Designing an antibody Fv against a Bacillota DNA methyltransferase

A lone tryptophan stands out on the helical surface considered here, among leucines, small polar residues and several lysines and arginines. The target is an adenine-specific, site-specific DNA methyltransferase from Bacillota, or possibly one domain of it, and the binder is an antibody Fv.

Target sequence: MENYTNEELTAALWEVASTISKCEKMQGKFAQGTSQCSLLRNRIKAMDISKLLIENKLAKKEQKIIEQYTKEELIKALKPVVSVISKCEKAQGKFEEGTTHHRRLENLIKAMNISKGLLEEQLTLME

Starting Fv: VH: QVQLQQSGAELVKPGASVKLSCKASGYTREFGLMNWVRQRPEQGLEWIGWINPQTGVTQYNEKFKGKATLTTDTSSSTAYMQLSRLTSEDSAVYFCARFIISLQEMYWGQGTLVTVSA VL: DIVMTQSPATLSVTPGDRVSLSCRASQSIEDDVHWYQQKSHESPRLLIKYADVLLSGIPSRFSGSGSGSDFTLSINSVEPEDVGVYYCQNIFVMPLTFGAGTKLELK

Folding the sequences together gives this model.
Amino acid sequence: MENYTNEELTAALWEVASTISKCEKMQGKFAQGTSQCSLLRNRIKAMDISKLLIENKLAKKEQKIIEQYTKEELIKALKPVVSVISKCEKAQGKFEEGTTHHRRLENLIKAMNISKGLLEEQLTLME
Amino acid sequence: QVQLQQSGAELVKPGASVKLSCKASGYTREFGLMNWVRQRPEQGLEWIGWINPQTGVTQYNEKFKGKATLTTDTSSSTAYMQLSRLTSEDSAVYFCARFIISLQEMYWGQGTLVTVSA
Amino acid sequence: DIVMTQSPATLSVTPGDRVSLSCRASQSIEDDVHWYQQKSHESPRLLIKYADVLLSGIPSRFSGSGSGSDFTLSINSVEPEDVGVYYCQNIFVMPLTFGAGTKLELK
């Protein structure tokens, strides 16, 4: 069980909300039925699950996730989260430490790792 | 419907402190970030910082650390900003602005005029 | 800190004009720009999020474009009610700095 501070969870919520908006914006640029549109749909769903997990942690509630998402949906959310982490880590390697892009990617990677940790924690509790 | 009601205008002397309030109604159980923004006469907008009303977690623009202190009272859905050691440079309209994460929308209060005069 | 530079400082227009307002970030900030409108004696209003996503209830004559460090707010046919000051804001990293604003006024 990971013990995240309220500061870390609040920052993660900001980054997850930003990611949802950017994915929705990008999804509107692809035709329905394309692989890019499907990838973005899956990512948005994973981010919605992450948002709820972070909100529940901030509110110190554990019960709501079961009422809204199945275990199968939570398992399927892991891949999009890991994919975002990998893309951000690759992108971050292109920037020197101390630059604004490096800092932004660091914040996003931390948020996604929190999301992954909360997903994994929830899945353990369901088995 | 989201509404933000700010406290009334303040006339204060240099060196004093003032505590401004911003009361939210509508979507008050949704996670959001309450921003505070300064607008000095005939000037643009300056971001002061934000507070998460549910947790009290804050982030400040370094420029305003030591000048502004953000707090919240979750039971009344009210955010506060205390401005310390006021000078004439602090005379401005101060806005609260709530970004509601689930709606991805920003709602602004009407502003509070603070006048610092000897 | 990210400096947001807006130009022109003032733009005088005739109703029906197509106008563009410029905002340049001191470093690349991707599409992490919000645009606000502030009419005289009013609070600001969020018009556009993430450079080009128009908020619900905002007239379709408004649009945003750009990525990286150069951003544009466009009004394809200015109406008298559009008079006011327009601000861009960095939302990429803290502090979430604003530009100095572009005042839109009628000739």

All structures and effects on binding are computed, and none has been measured. Binder residues carry H: or L: for the heavy or light chain, while target residues have no prefix. Numbering runs sequentially along each chain and follows no antibody scheme. Each step makes substitutions in the template, meaning the best design so far, which at first is the starting Fv.

1. L:F92N replaces an aromatic ring in CDR-L3 with a small amide. The starting Fv cannot be placed reliably on the target, so the phenylalanine has no assignable partners. The result is a predicted loss. The variant's placement is also uncertain, which leaves no structural explanation.

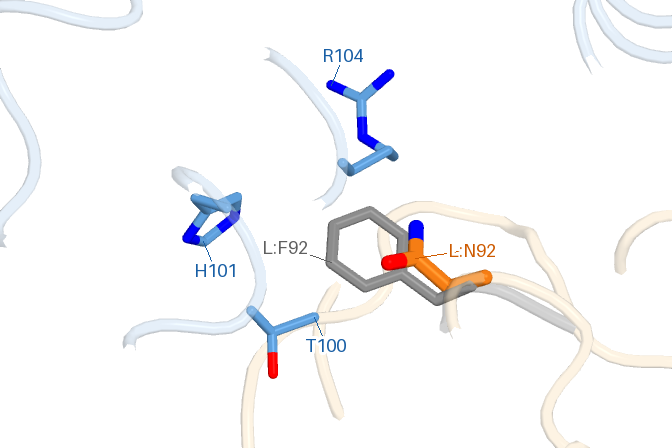
L:F92N near T100, H101 and R104, with the old side chain in gray, the new one in orange and target residues in blue. These views use one predicted model apiece and draw its polar contacts as dashes; the discussion ignores those that don't recur across predictions.

2. H:S102L puts a larger, nonpolar residue in CDR-H3, and L:A51D adds an acid to CDR-L2. Neither original residue has dependable contacts. Together they bring a predicted loss, and with the docking still unsettled, the starting Fv remains the template.

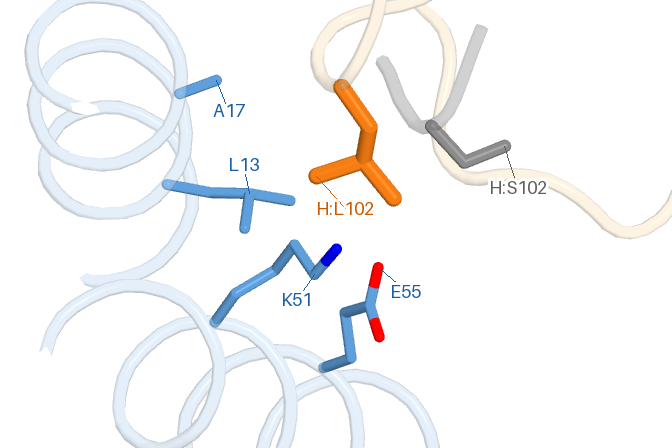
H:S102L with target residues L13, A17, K51 and E55.

3. H:N52G removes a side chain from CDR-H2, while L:F92I trades the CDR-L3 ring for a branched aliphatic group. The original contacts are again unknown. A predicted loss follows, and no trustworthy complex emerges to show which substitution is responsible.

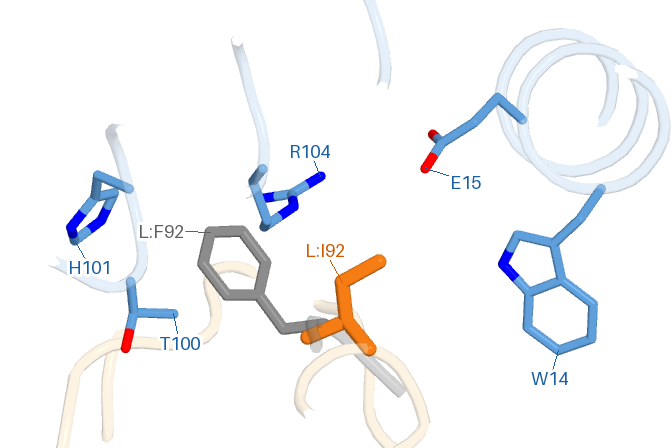
L:F92I with W14, E15, T100, H101 and R104 of the target.

4. H:S102A removes a hydroxyl from CDR-H3, and L:L96F introduces a ring into CDR-L3, both at positions without defined partners. The pair gives a predicted gain and becomes the template. The Fv now has a credible placement, with L:F96 against W14 and H:A102 making no consistent contact. Aromatic packing on the indole is a plausible reason, although the alanine may also contribute.

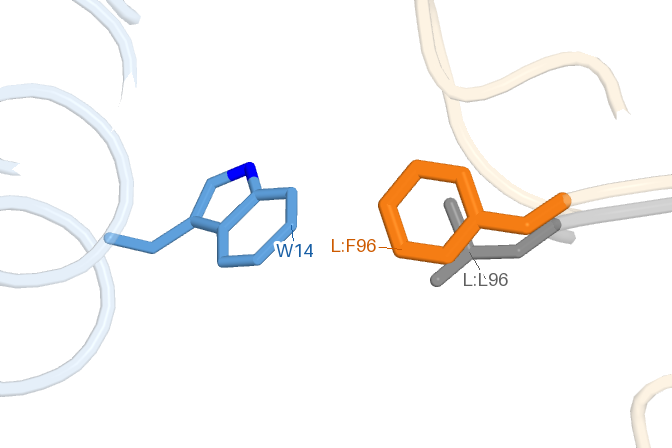
L:L96F beside the target's W14.

5. H:F31N replaces a CDR-H1 ring that lies against L13, E55 and L58. L:Y50F takes the hydroxyl from a CDR-L2 residue that rests on S21 and K22 and makes a backbone hydrogen bond with K25. This is a predicted gain, and both substitutions are carried forward. H:N31 keeps only L13, whereas L:F50 retains its contacts and adds S18. In CDR-H3, H:I101 reaches W14 and H:Q104 reaches A17 and S18. Meanwhile H:W50 leaves W14, H:T55 leaves L58 and H:V57 leaves N6. The benefit may come from this reseating toward the middle of the helix.

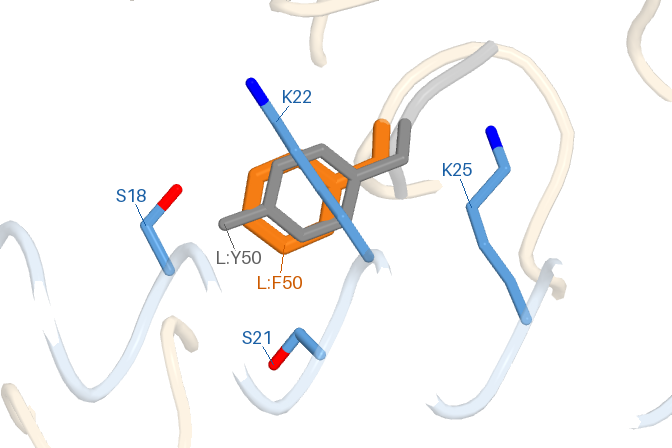
L:Y50F alongside S18, S21, K22 and K25.

6. L:F50Y alone restores the hydroxyl to the ring lying over S18, S21 and K22. It produces a predicted loss. The tyrosine hydrogen-bonds to S18, H:Q104 does so to S21, and H:W50 and H:V57 recover their earlier contacts. However, H:I101 comes off W14 and H:Q104 off S18. A hydroxyl must shed water to enter an interface, and the new bonds may not repay that cost and the shifted packing. In this background, the prediction favors phenylalanine.

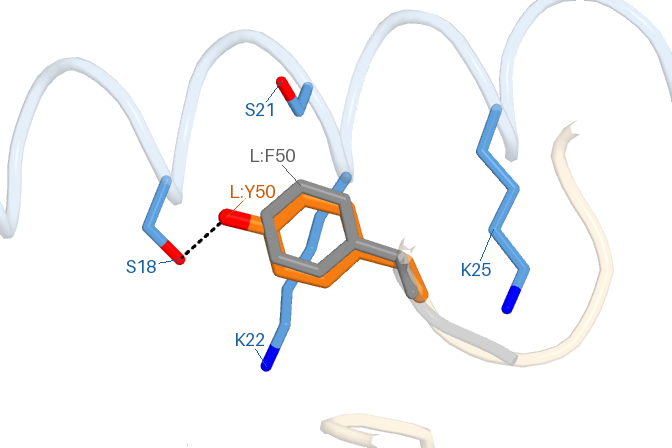
L:F50Y with target residues S18, S21, K22 and K25.

7. L:F50K puts a positive charge in place of that same ring, and L:F96Q replaces the ring on W14 with an amide. The combination is a predicted loss. L:K50 hydrogen-bonds to S18 but sits near the like charges of K22 and R104, and L:Q96 only grazes W14. L:D31 gains packing against K22, while L:V53 parts from K25. Charge repulsion and poorer cover of the tryptophan are both reasonable suspects.

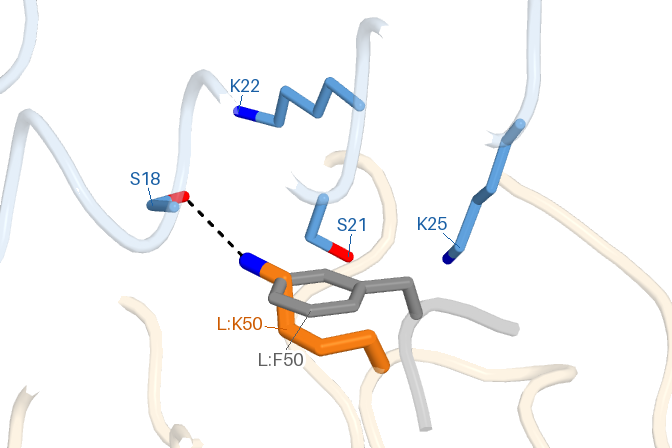
L:F50K shown with S18, S21, K22 and K25.

8. L:D52P exchanges the CDR-L2 aspartate, which forms a salt bridge with K25, for proline. The predicted loss is large, and the Fv no longer docks in a reliable way. Proline removes the charge and also restricts the backbone, so the damage could reflect the missing salt bridge, a distorted loop or both.

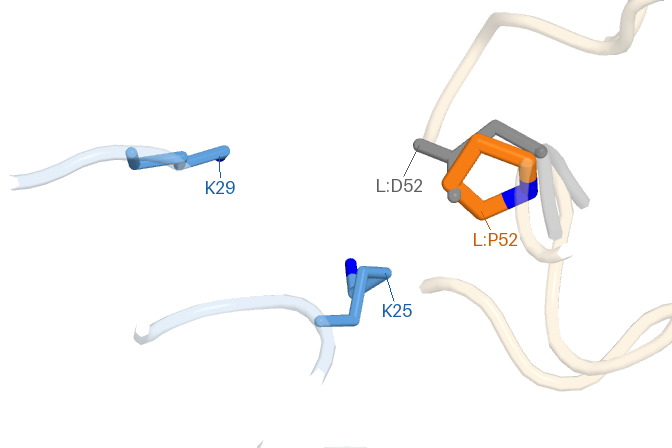
L:D52P near the target lysines K25 and K29.

9. H:V57T adds polarity to a CDR-H2 residue that rests on E7, and L:D52K reverses the charge paired with K25. Here too there is a large predicted loss. H:T57 touches N6 and E7, and L:K52 still lies against K25, but without a salt bridge. L:E30 and L:D31 also lose their bridges to K22, and H:I101 leaves W14. Read with step 8, this suggests that the acid at L:52 helps hold the light chain against the lysines, though a cost from the threonine cannot be excluded.

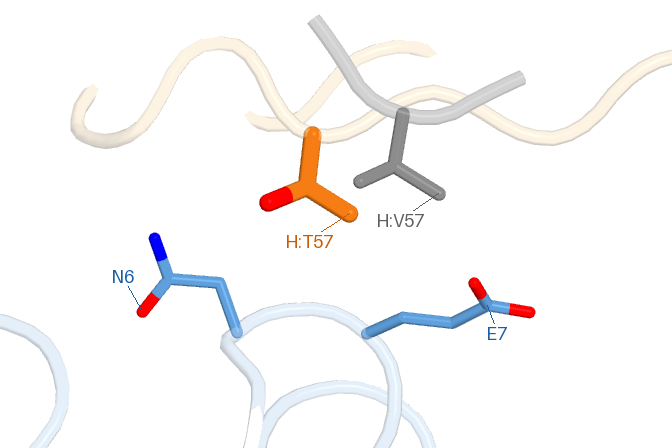
H:V57T next to N6 and E7.

10. H:N52L replaces an asparagine that hydrogen-bonds to T10, and H:A102Y enlarges a residue that only brushes A17, K51 and E55. The outcome is a predicted loss. H:L52 now lies against T10 and H:Y102 against K51. Elsewhere, H:V57 meets N6 and L:I2 meets T100, while H:I101 loses W14 and L:F50 loses S18. The missing hydrogen bond or the added bulk in CDR-H3 could be responsible, and the contacts do not settle which.

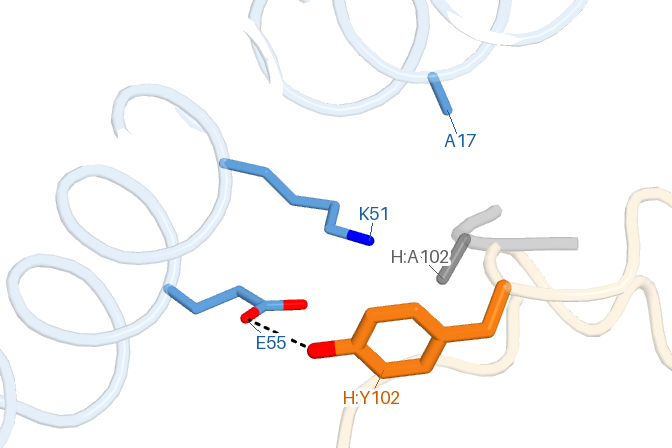
H:A102Y with A17, K51 and E55 of the target.

11. H:L33S, H:F99M and L:F96L alter residues in CDR-H1, CDR-H3 and CDR-L3 that all press against W14. A large predicted loss results, and the complex no longer has a dependable arrangement. Losing both rings and turning the leucine into a small polar residue probably dismantles the pocket around the indole. The share of each substitution is unknown.

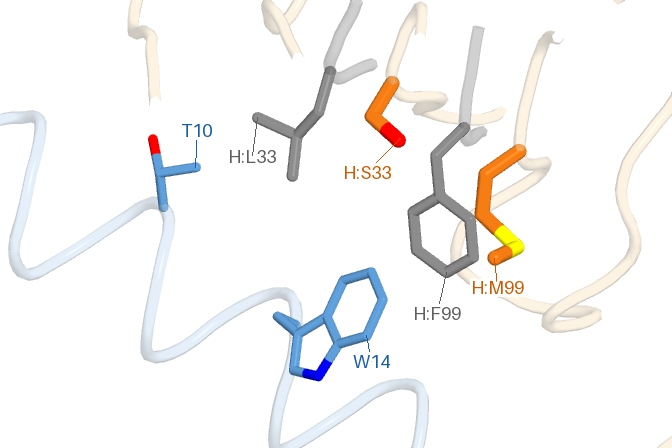
H:F99M and H:L33S with T10 and W14.

12. H:N31F and L:F50Y undo step 5, and H:N52L accompanies them. In the template, H:N31 touches L13, H:N52 bonds to T10 and L:F50 covers S18, S21 and K22. Predicted binding is essentially unchanged, so the template stays. H:F31 regains E55 and L58, H:L52 contacts T10 and L58, and L:Y50 keeps the ring's partners. H:W50 and H:V57 gain packing as H:I101 and H:Q104 give some up. Since undoing step 5 should be costly, the leucine appears to compensate here, which argues that the T10 hydrogen bond is replaceable.

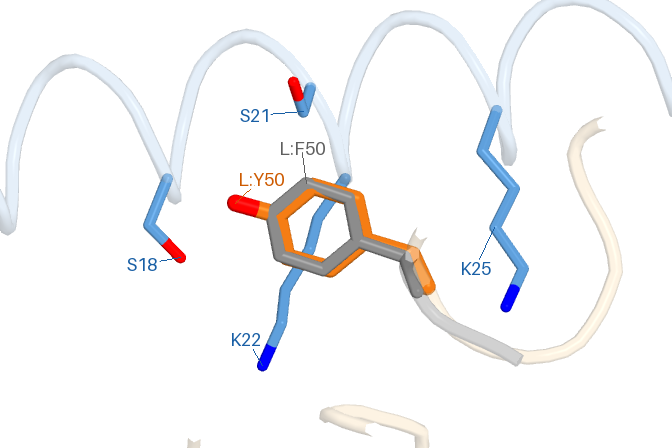
L:F50Y beside S18, S21, K22 and K25.

13. H:N31F enlarges the residue on L13, this time together with L:F92L. The L:F92 ring lies across T100, H101 and R104, and the residue makes a backbone hydrogen bond with R104. The pair registers a predicted loss. H:F31 spreads onto E55, L58 and A59, but L:L92 loses H101 and the hydrogen bond. A flat ring may suit the histidine and arginine better. That would fit steps 1 and 3, although only step 1 changes L:F92 alone, and neither has a reliable structure.

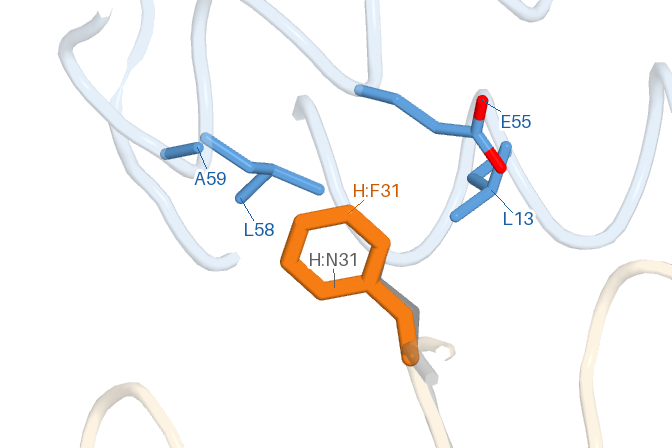
H:N31F among L13, E55, L58 and A59.

14. H:T55V swaps a hydroxyl for a methyl group on a CDR-H2 residue that touches N6. This yields a large predicted gain and a new template. H:V55 keeps N6 and reaches L58. Its neighbors also close in, with H:Q54 on L58, H:N52 on T10 and H:V57 on N6, although H:I101 releases W14 and L:F50 releases S18. Threonine and valine have nearly the same shape, so the likely advantage is a nonpolar surface facing the target's leucine.

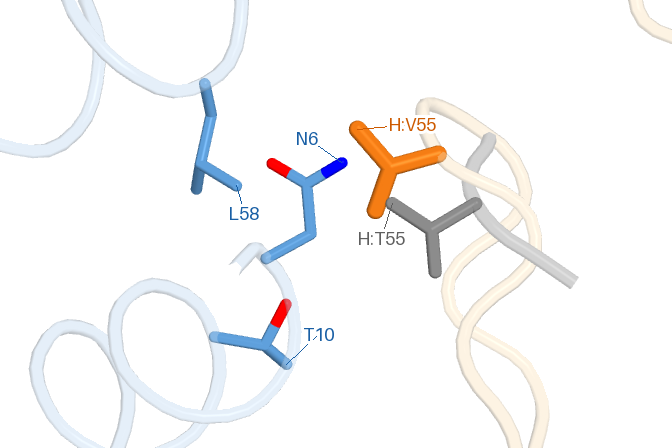
H:T55V with target residues N6, T10 and L58.

15. H:R29E and H:G32Y change CDR-H1 positions that have no persistent target contact, and L:I91M changes a CDR-L3 residue that just skims W14 and R104. A predicted gain carries all three into the template. L:M91 settles against W14, perhaps because its longer, flexible chain reaches where isoleucine cannot. H:E29 and H:Y32 still have no stable partner on the target, but they could act through charge or loop shape, so the methionine cannot take sole credit.

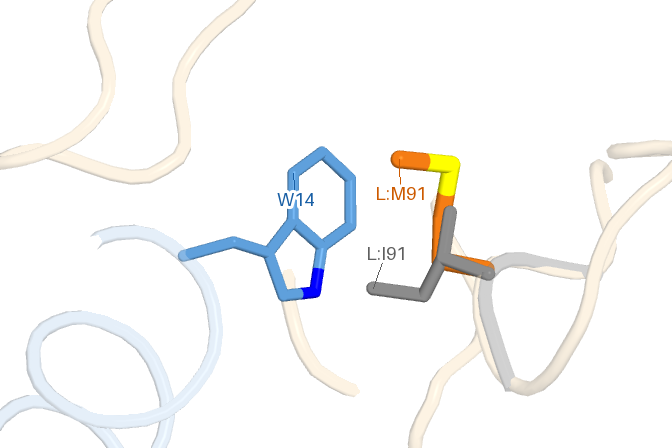
L:I91M next to W14.

16. H:L33V shortens a residue on W14, L:V53D puts an acid where valine rests on K25, and L:M94W enlarges a residue at the fringe of R103. The set incurs a large predicted loss. L:W94 makes a backbone hydrogen bond with R103, but H:V33 scarcely reaches W14, L:D53 finds no lasting partner, and H:Q59 loses its hydrogen bond to E7. A looser tryptophan pocket would agree with step 11, and the lost packing on K25 may add to the cost.

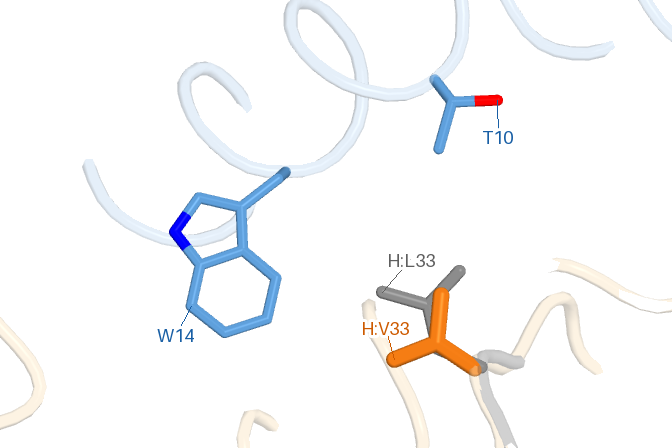
H:L33V shown with T10 and W14.

The best design is the template from step 15, which shows a large predicted gain over the start and has a confidently modelled interface. It carries H:R29E, H:F31N, H:G32Y, H:T55V and H:S102A, together with L:Y50F, L:I91M and L:L96F.

Final Fv: VH: QVQLQQSGAELVKPGASVKLSCKASGYTEENYLMNWVRQRPEQGLEWIGWINPQVGVTQYNEKFKGKATLTTDTSSSTAYMQLSRLTSEDSAVYFCARFIIALQEMYWGQGTLVTVSA VL: DIVMTQSPATLSVTPGDRVSLSCRASQSIEDDVHWYQQKSHESPRLLIKFADVLLSGIPSRFSGSGSGSDFTLSINSVEPEDVGVYYCQNMFVMPFTFGAGTKLELK

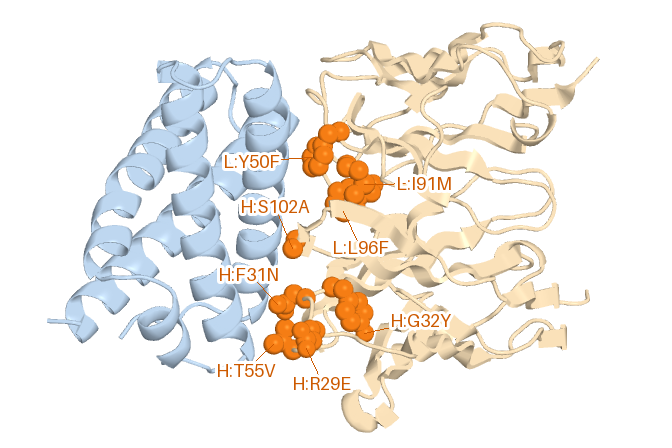
The whole final complex, with the target in pale blue, the binder in pale orange and side chains that differ from the start as orange spheres.

The predictions favor a binder that surrounds W14 with sizeable nonpolar side chains from both chains: rings at H:99 and L:96, leucine at H:33 and methionine at L:91. Every combination that shrinks H:L33, H:F99 or L:F96 fares worse, although none tests a position alone.

For the basic patch of K22, K25 and R104, they favor the acids L:E30, L:D31, L:D32 and L:D52, with the clearest evidence for L:D52 opposite K25. Phenylalanine is preferred alongside them, at L:50 over S21 and K22 and at L:92 over T100, H101 and R104. Toward the start of the target's first helix, valine at H:55 against N6 and L58 is the best-supported single substitution. Nearby, H:N52 and H:Q59 hydrogen-bond to T10 and E7, though leucine can serve at H:52 in one background.

The predictions argue against lysine at L:50 or L:52, proline at L:52, and trimming the walls of the tryptophan pocket. They also discourage adding contacts for their own sake, since an extra hydrogen bond at L:50 or a broader footprint at H:31 can accompany weaker predicted binding.